The target is a bacterial DUF3223 domain-containing protein.

Target sequence: MARGRPVILKTRSFDKKGDASKYFAEMLNRYRPGETVSEEDALDLASLLERHPESVEKIGDGIHHFEVQAADYATQCFRVVRLDGTWDKFSYHTCISTEPALVD

Starting binder sequence: GLSLKEKIEAFKKRFYRFKANPFSPEYENQDEELDSLMQDLGLLFSAVFNTYPDEEDPLFQKYYRILQKLMREYFRLLRAVRNAQ

Backbone model:
């Protein structure tokens, strides 16, 4: 059924992968490393993270909040902070590009 | 600069070199190389989306499928490297 061209989240939908990519790139760029993502942006990120190929591992025992951390030397990325205080980083590109069902 | 096709081919060469021997002495830190590969793969997805905004374009579908395959291989490799560490 879903070939995954639309990106459909619980909070919003994007007709094109490029629209989703732009949305989350702009969201990320509103923060600096060490900052906590707002509650409203966190709703979008939580929905997005469910698409991640390692979503079960990334979410763990539950999402507490999201932050932005330094990545590589000159970039930044999102991190999920879990209810038990552990954390892991994730790529929003990966989330967007993972199809929920691979039916060809 | 390099075309999208050339960037994808350069990525593939770098990825498959690492995949063939992730513990080669040429790699000081496997996690650093994996992070760099994931970042580059993400940028390639963005480049495809920006270059071919019409997802019905055969070139979008061609490159998207290639990058999808690379992403699946990446996560399989990531798990294998973690288990060997």
């Amino acid at each position: 059924m879903a070939r995954g061209r639309p990106v459909i989240l619980k909070t919003r939908s994007f007709d094109k992968k490029g629209d989703a990519s732009k949305y989350f790139a702009e969201m990320l760029n509103r923060y600096r490393p060490g900052e906590t993502v707002s509650e409203e942006d966190a709703l979008d990120l939580a929905s997005l993270l469910e698409r991640h190929p390692e979503s079960v591992e990334k979410i763990g025992d539950g999402i507490h909040h999201f932050e932005v951390q330094a990545a590589d030397y000159a970039t930044q990325c999102f991190r999920v902070v879990r209810l038990d205080g552990t954390w892991d980083k994730f790529s929003y590109h990966t989330c967007i590009s993972t199809e929920p069902a691979l039916v060809d | 600069g390099l075309s999208l096709k050339e960037k994808i081919e350069a990525f593939k060469k770098r990825f498959y070199r690492f995949k063939a021997n992730p513990f080669s002495p040429e790699y000081e830190n496997q996690d650093e190389e994996l992070d760099s590969l994931m970042q580059d793969l993400g940028l390639l997805f963005s480049a495809v989306f920006n270059t071919y905004p019409d997802e019905e374009d055969p070139l979008f579908q061609k490159y998207y499928r290639i990058l999808q395959k690379l992403m699946r291989e990446y996560f399989r490799l990531l798990r294998a490297v973690r288990n060997a560490q």

Nothing here is measured; every structure and every effect on binding is a prediction.

Problem: Is changing the binder's Phe45 to Ser and Met71 to Arg a help, a hindrance, or neither?

Solution: A large predicted hindrance. In the parent, the best design so far, Phe45 on helix 2 rests against target Ser97, while Met71 on helix 3 meets target Thr94, Ser97 and Thr98. The mutant cannot be placed reliably on the target, perhaps because it gives up two hydrophobic side chains at one patch.

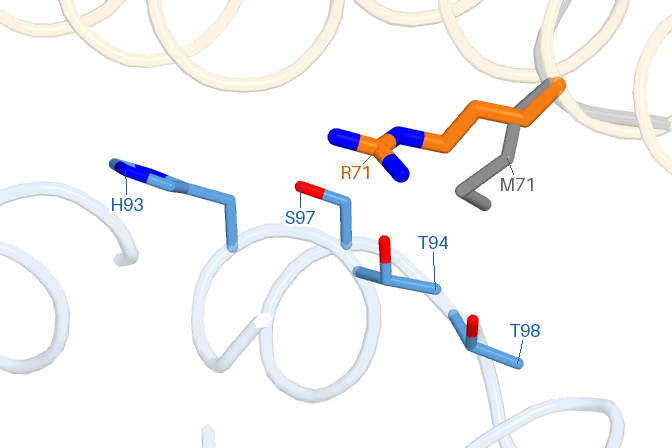
Met71 to Arg, overlaid on the parent's pose, with the old side chain gray, the new one orange, and target His93, Thr94, Ser97 and Thr98 blue. Each close-up shows one of several predicted models, with close polar atoms joined by dashes; the discussion ignores those that don't recur across predictions.

Problem: If we change only binder Met71 to Leu, does binding go down?

Solution: Yes, predicted binding drops sharply, and no convincing complex forms. Leucine is hydrophobic too, so the patch around target Thr94 and Ser97 may need methionine's flexible, unbranched shape.

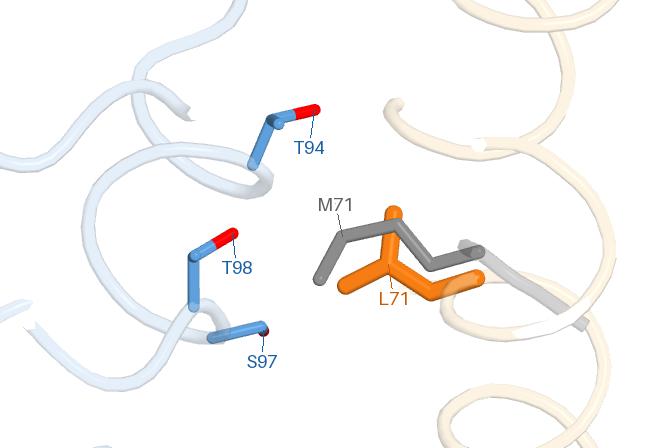
Met71 to Leu beside target Thr94, Ser97 and Thr98.

Problem: Does changing binder Phe49 to Tyr make the association less stable?

Solution: Yes, much less stable in the prediction. The parent's ring, on helix 2, lies against target Lys17 and Gly18. An added hydroxyl may be hard to accommodate there, though the mutant's placement is too uncertain to tell.

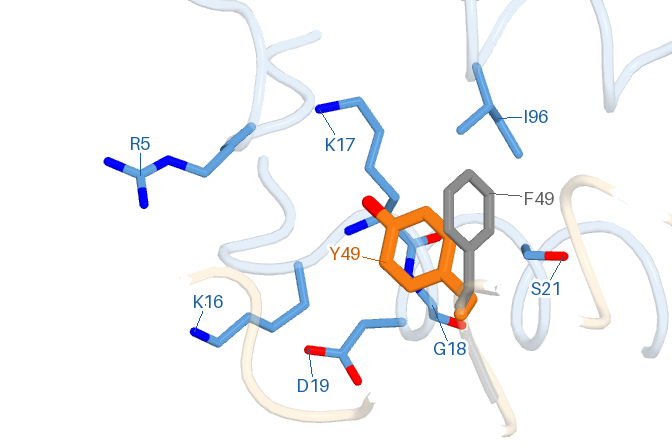
Phe49 to Tyr, overlaid on the parent's pose, near target Lys17, Gly18 and Ser21.

Problem: Is binding worse or better with binder Ser46 to Tyr and Glu56 to Trp?

Solution: Far worse, as modelled. Ser46 on helix 2 only grazes target Ser21 and His93, and Glu56 in the loop has no lasting partner. Added bulk may be responsible, but without a trustworthy complex neither change can be singled out.

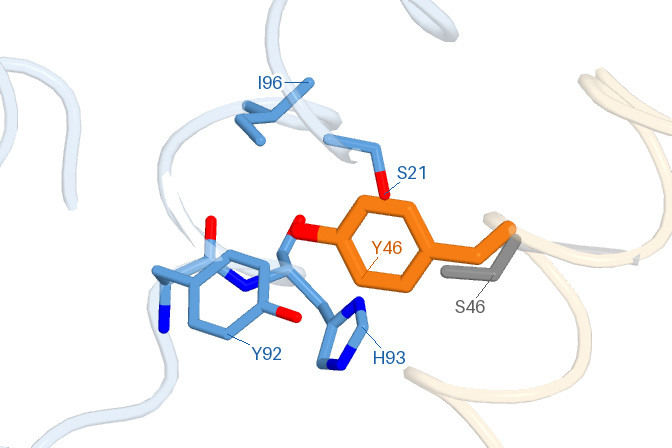
Ser46 to Tyr, overlaid on the parent's pose, near target Ser21, Tyr92, His93 and Ile96.

Problem: Does a binder with Met71 to Gln and Phe75 to Arg hold the target more tightly?

Solution: Seemingly not; its predicted grip loosens greatly. The parent's Phe75 covers target His52, Pro53, Glu54 and Thr94, one helical turn from Met71. Making both polar probably spoils the packing of helix 3, although the new contacts are unresolved.

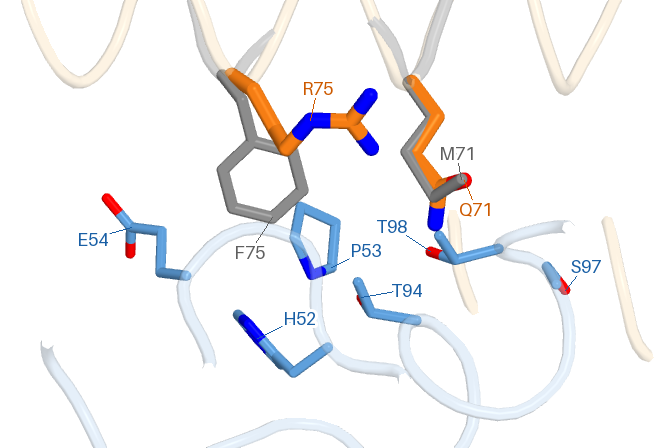
Met71 to Gln and Phe75 to Arg, overlaid on the parent's pose, near target His52, Pro53, Glu54 and Thr94.

Problem: What is the verdict on binder Gly42 to Tyr with Glu56 to Gln?

Solution: A major hindrance to predicted binding. Gly42 brings helix 2 close enough for a backbone hydrogen bond to target His93. A large ring may not fit that gap, but the mutant has no dependable structure, and the loop change could also matter.

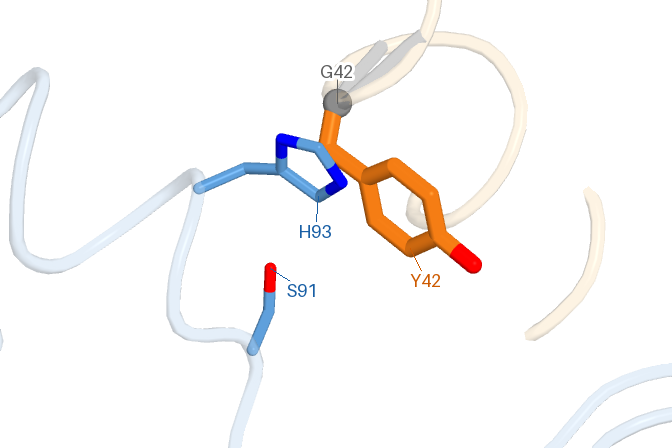
Gly42 to Tyr, overlaid on the parent's pose, beside target Ser91 and His93.

Problem: If we introduce Gln39 to Asp and Gly42 to Asp into the binder, does binding fall?

Solution: No, predicted binding holds about steady, and the parent stays. Asp42 trades glycine's bond to target His93 for a hydrogen bond to target Ser91. Gln39 only brushes the target, whereas Asp39 forms a salt bridge with target Lys89 but sits beside the negative target Asp72. Gains and repulsion may cancel.

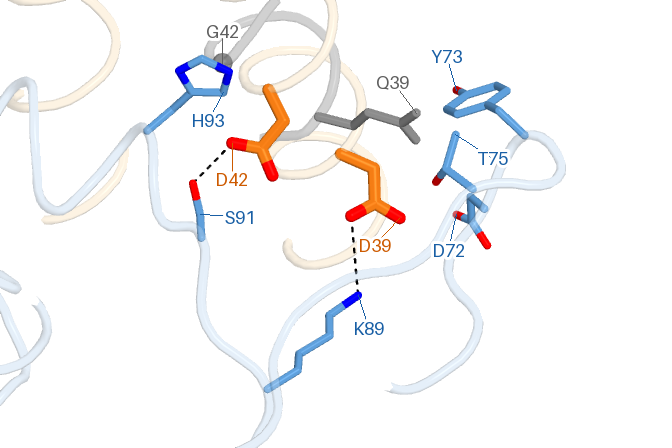
Gln39 to Asp and Gly42 to Asp among target Asp72, Lys89, Ser91 and His93.

Problem: Do binder Met71 to His and Arg82 to Lys destabilize the association?

Solution: Yes, computed stability falls steeply, leaving no clear bound arrangement. Lysine keeps the charge that Arg82, on helix 3, uses to pair with target Glu54. Suspicion therefore falls on histidine's rigid, polar ring at position 71, though that change is not isolated.

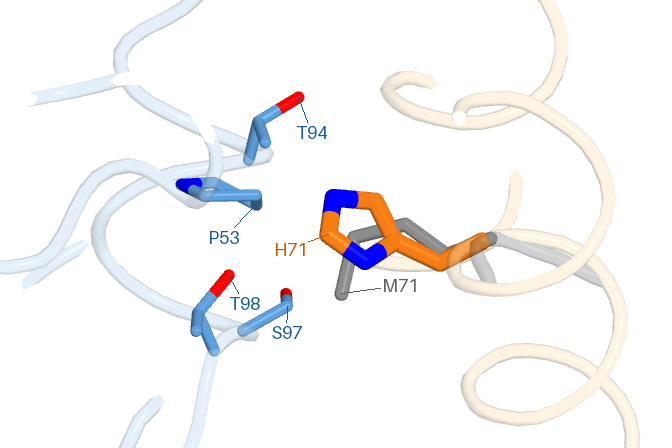
Met71 to His, overlaid on the parent's pose, near target Pro53, Thr94, Ser97 and Thr98.

Problem: Does the binder fare worse or better with Gln39 to Ser and Met71 to Leu?

Solution: Far worse in the prediction, with no credible docking. Gln39 has only glancing contact with target Asp72 and Thr75, and Leu71 is already very costly alone, so the leucine probably suffices to explain this.

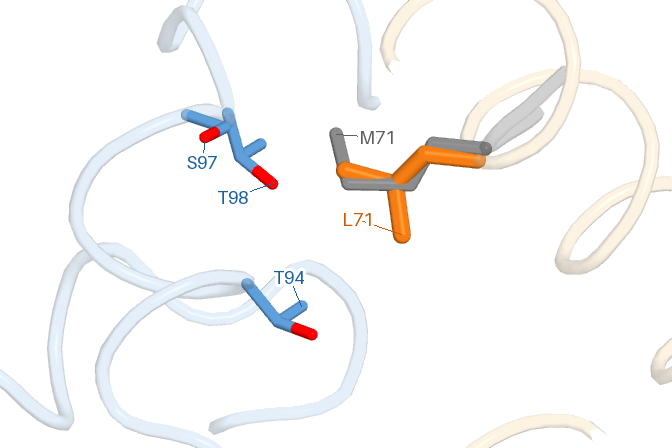
Met71 to Leu facing target Thr94, Ser97 and Thr98.

Problem: Does the binder hold on more tightly with Gly42 to Asp alone?

Solution: Seemingly yes; predicted binding improves, and this mutant becomes the parent. Asp42 again hydrogen-bonds to target Ser91. Binder Gln39 gains a hydrogen bond to target Asp72, and binder Phe45 and Phe49 reach target His93 and Ser21 respectively, although binder Tyr64 loses its bonds to target Ser97 and Glu99. The comparison suggests that Asp39 cancels this benefit in the earlier pair.

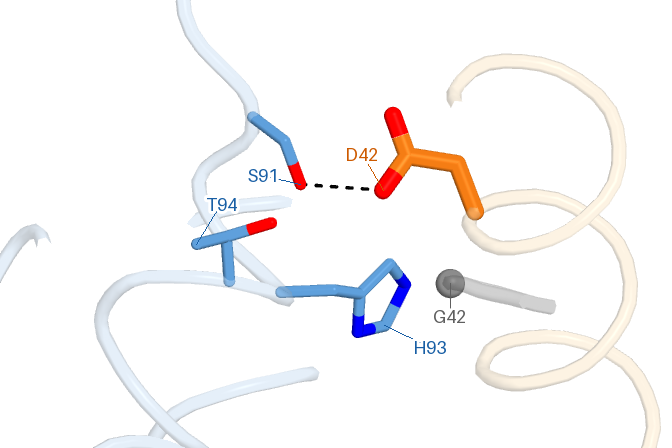
Gly42 to Asp beside target Ser91, His93 and Thr94.

Problem: Are binder Gln39 to Ser and Asp40 to Phe a help, a hindrance, or neither?

Solution: A predicted help, and both carry forward. Ser39 gives up glutamine's hydrogen bonds to target Asp72 and nestles against that residue and target Tyr73. Phe40 also meets Tyr73, whereas Asp40 has no steady contact. Binder Arg14 and Ser36 add hydrogen bonds to Tyr73 and Asp72 respectively, so the pair seems to seat this target loop better.

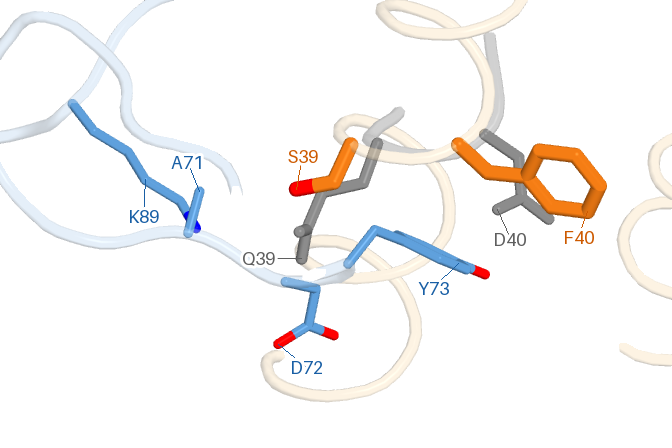
Gln39 to Ser and Asp40 to Phe near target Ala71, Asp72, Tyr73 and Lys89.

Problem: If we change binder Asp35 to Thr and Leu43 to Pro, does binding go down?

Solution: Yes, modelled binding drops a long way. Thr35 loses the salt bridge to target Lys89, and Pro43 loses leucine's packing against target Tyr73 and Thr75. Proline may also distort helix 2, which would fit the loss of contacts from binder Ser36 and Met38.

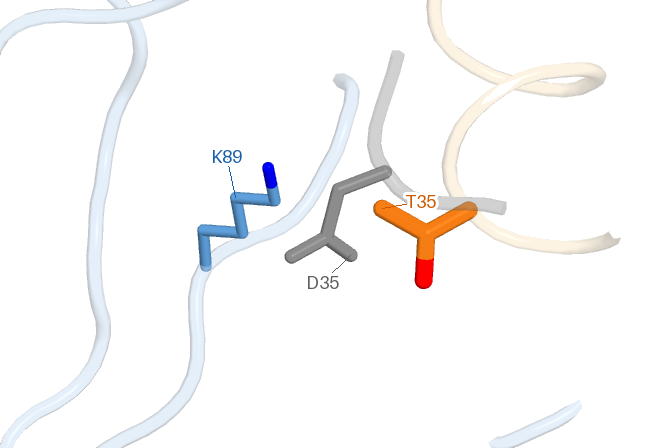
Asp35 to Thr beside target Lys89.

Problem: Do binder Glu55 to Leu and Arg82 to Lys make the complex less stable?

Solution: Yes, it is predicted to be far less stable. From the binder's loop, Glu55 hydrogen-bonds to the backbone of target Lys17 and Gly18, whereas leucine merely leans on Gly18. A new salt bridge from binder Glu56 to target Lys16 does not compensate. Since Lys82 still pairs with target Glu54, Leu55 is the likelier cause.

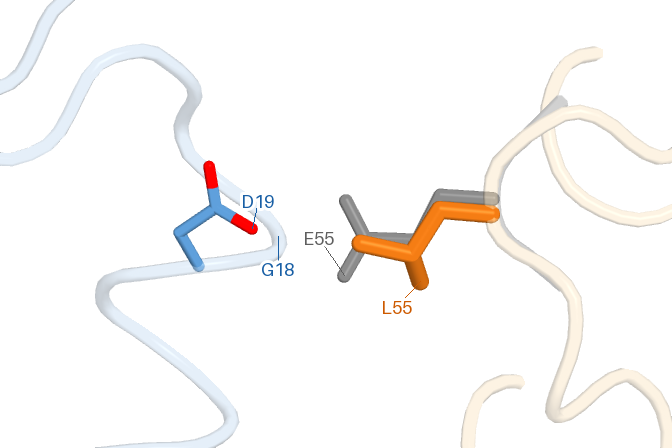
Glu55 to Leu near target Gly18 and Asp19, with the parent overlaid on the mutant's pose.

Problem: Is binding worse or better with binder Phe49 to Tyr and Tyr64 to Arg?

Solution: Much worse, as computed. Tyr49 loses phenylalanine's contact with target Lys17, and Arg64 on helix 3 scarcely reaches that lysine, giving up tyrosine's packing against it and target Ser97. Binder Glu55 lets go of Lys17 too, suggesting that this whole edge loosens.

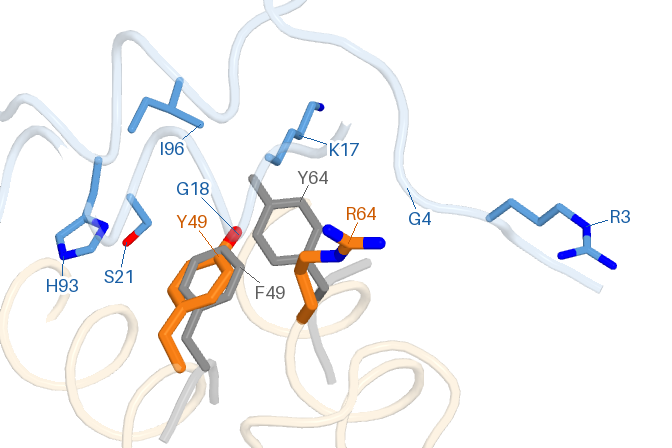
Phe49 to Tyr and Tyr64 to Arg near target Lys17, Gly18, Ser21 and His93.

Problem: Does Phe75 to Asn tighten the binder's hold?

Solution: Seemingly not; the predicted grip stays similar, and the parent is kept. Asparagine only skims target His52, Glu54 and Thr94, where the ring packs. A new salt bridge from binder Arg79 to target Glu54, plus extra packing by binder Met38, may make up the difference.

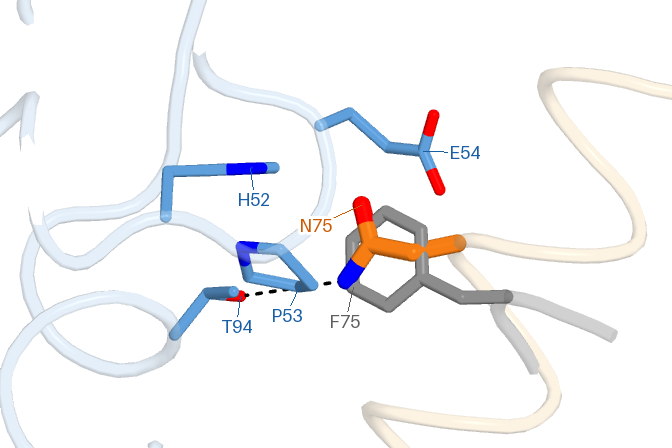
Phe75 to Asn beside target His52, Pro53, Glu54 and Thr94.

Problem: What is the verdict on binder Ser36 to Ala with Leu78 to Lys?

Solution: A help to predicted binding, making this the new parent. Ala36 swaps a hydrogen bond to target Asp72 for simple packing. On helix 3, Leu78 hardly reaches target Glu54, whereas Lys78 lies against it and forms a salt bridge. That attraction plausibly outweighs repulsion from nearby target Lys58, though neither change is tested alone.

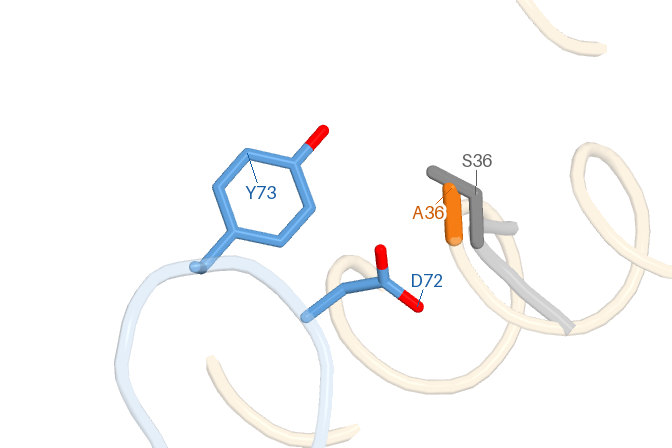
Ser36 to Ala beside target Asp72 and Tyr73.

Problem: If we change binder Phe40 to Lys, does binding drop?

Solution: No, it is expected to hold roughly steady, and Phe40 stays. Lysine also rests against target Tyr73, although binder Ser39 loses its packing with target Asp72. Lysine's long hydrocarbon stem can apparently stand in for a ring here.

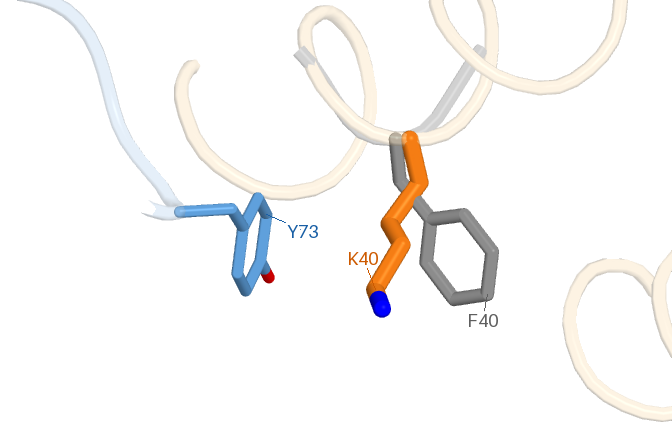
Phe40 to Lys beside target Tyr73.

Problem: Do binder Asp35 to Ile and Phe45 to Tyr make the association less stable?

Solution: Yes, predicted stability declines. Tyr45 keeps the ring's contacts with target His93 and Ser97 and adds a hydrogen bond to the latter. Ile35, however, cannot form the salt bridge to target Lys89, and binder Met38 slips off target Ser91. Those losses probably dominate.

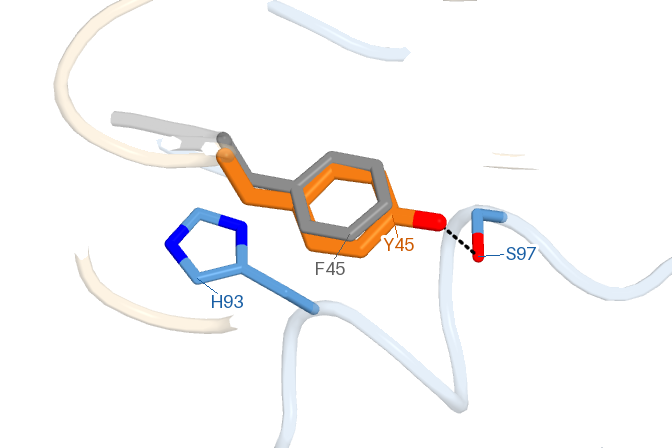
Phe45 to Tyr beside target His93 and Ser97.

Problem: Is binding worse or better with binder Ala36 to Asp and Ser39 to Asp?

Solution: Worse, in the prediction. Two small, neutral neighbors of target Asp72 now share its negative charge. Repulsion likely outweighs the new hydrogen bonds and the salt bridge from Asp39 to target Lys89. Binder Met38 and Asp42 also lose packing against target Ser91 and His93 respectively.

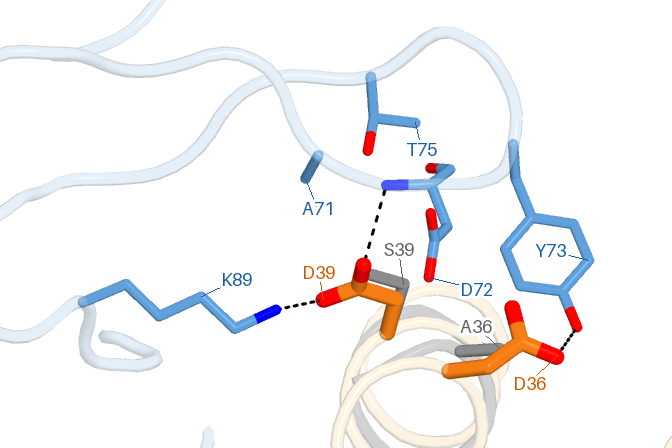
Ala36 to Asp and Ser39 to Asp near target Asp72, Tyr73 and Lys89.

The best design overall carries Ser36 to Ala, Gln39 to Ser, Asp40 to Phe, Gly42 to Asp and Leu78 to Lys. It is predicted to bind far better than the starting design, with a confidently modelled interface.

Final binder sequence: GLSLKEKIEAFKKRFYRFKANPFSPEYENQDEELDALMSFLDLLFSAVFNTYPDEEDPLFQKYYRILQKLMREYFRLKRAVRNAQ

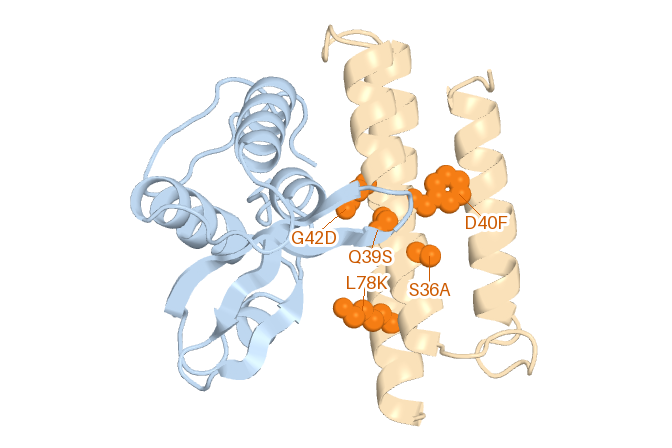
The final complex, with the target pale blue, the binder pale orange, and side chains that differ from the start as orange spheres.

On the binder's helix 2, the predictions favor Asp42 bonding to target Ser91, the one gain traced to a single change. They also favor Asp35 opposite target Lys89, small neutral residues at 36 and 39 beside target Asp72, and side chains at 40 and 43 that can pack against target Tyr73, with Phe or Lys serving at 40. Binder Phe45 and Phe49 supply rings that lie against the target's helices.

Elsewhere, they favor binder Glu55 bonding to the backbone of target Lys17 and Gly18, with binder Tyr64 packed nearby, and binder Met71 against target Thr94 and Ser97. A positive charge within reach of target Glu54 appears useful, while the ring at binder position 75 is replaceable by Asn.

The clearest things to avoid in the binder are Tyr at 49 and Leu at 71, and every mutant lacking Met71 is predicted to bind far worse. Paired changes argue more tentatively against bulky rings at 42 or 46, proline within helix 2, and negative charges crowded around target Asp72.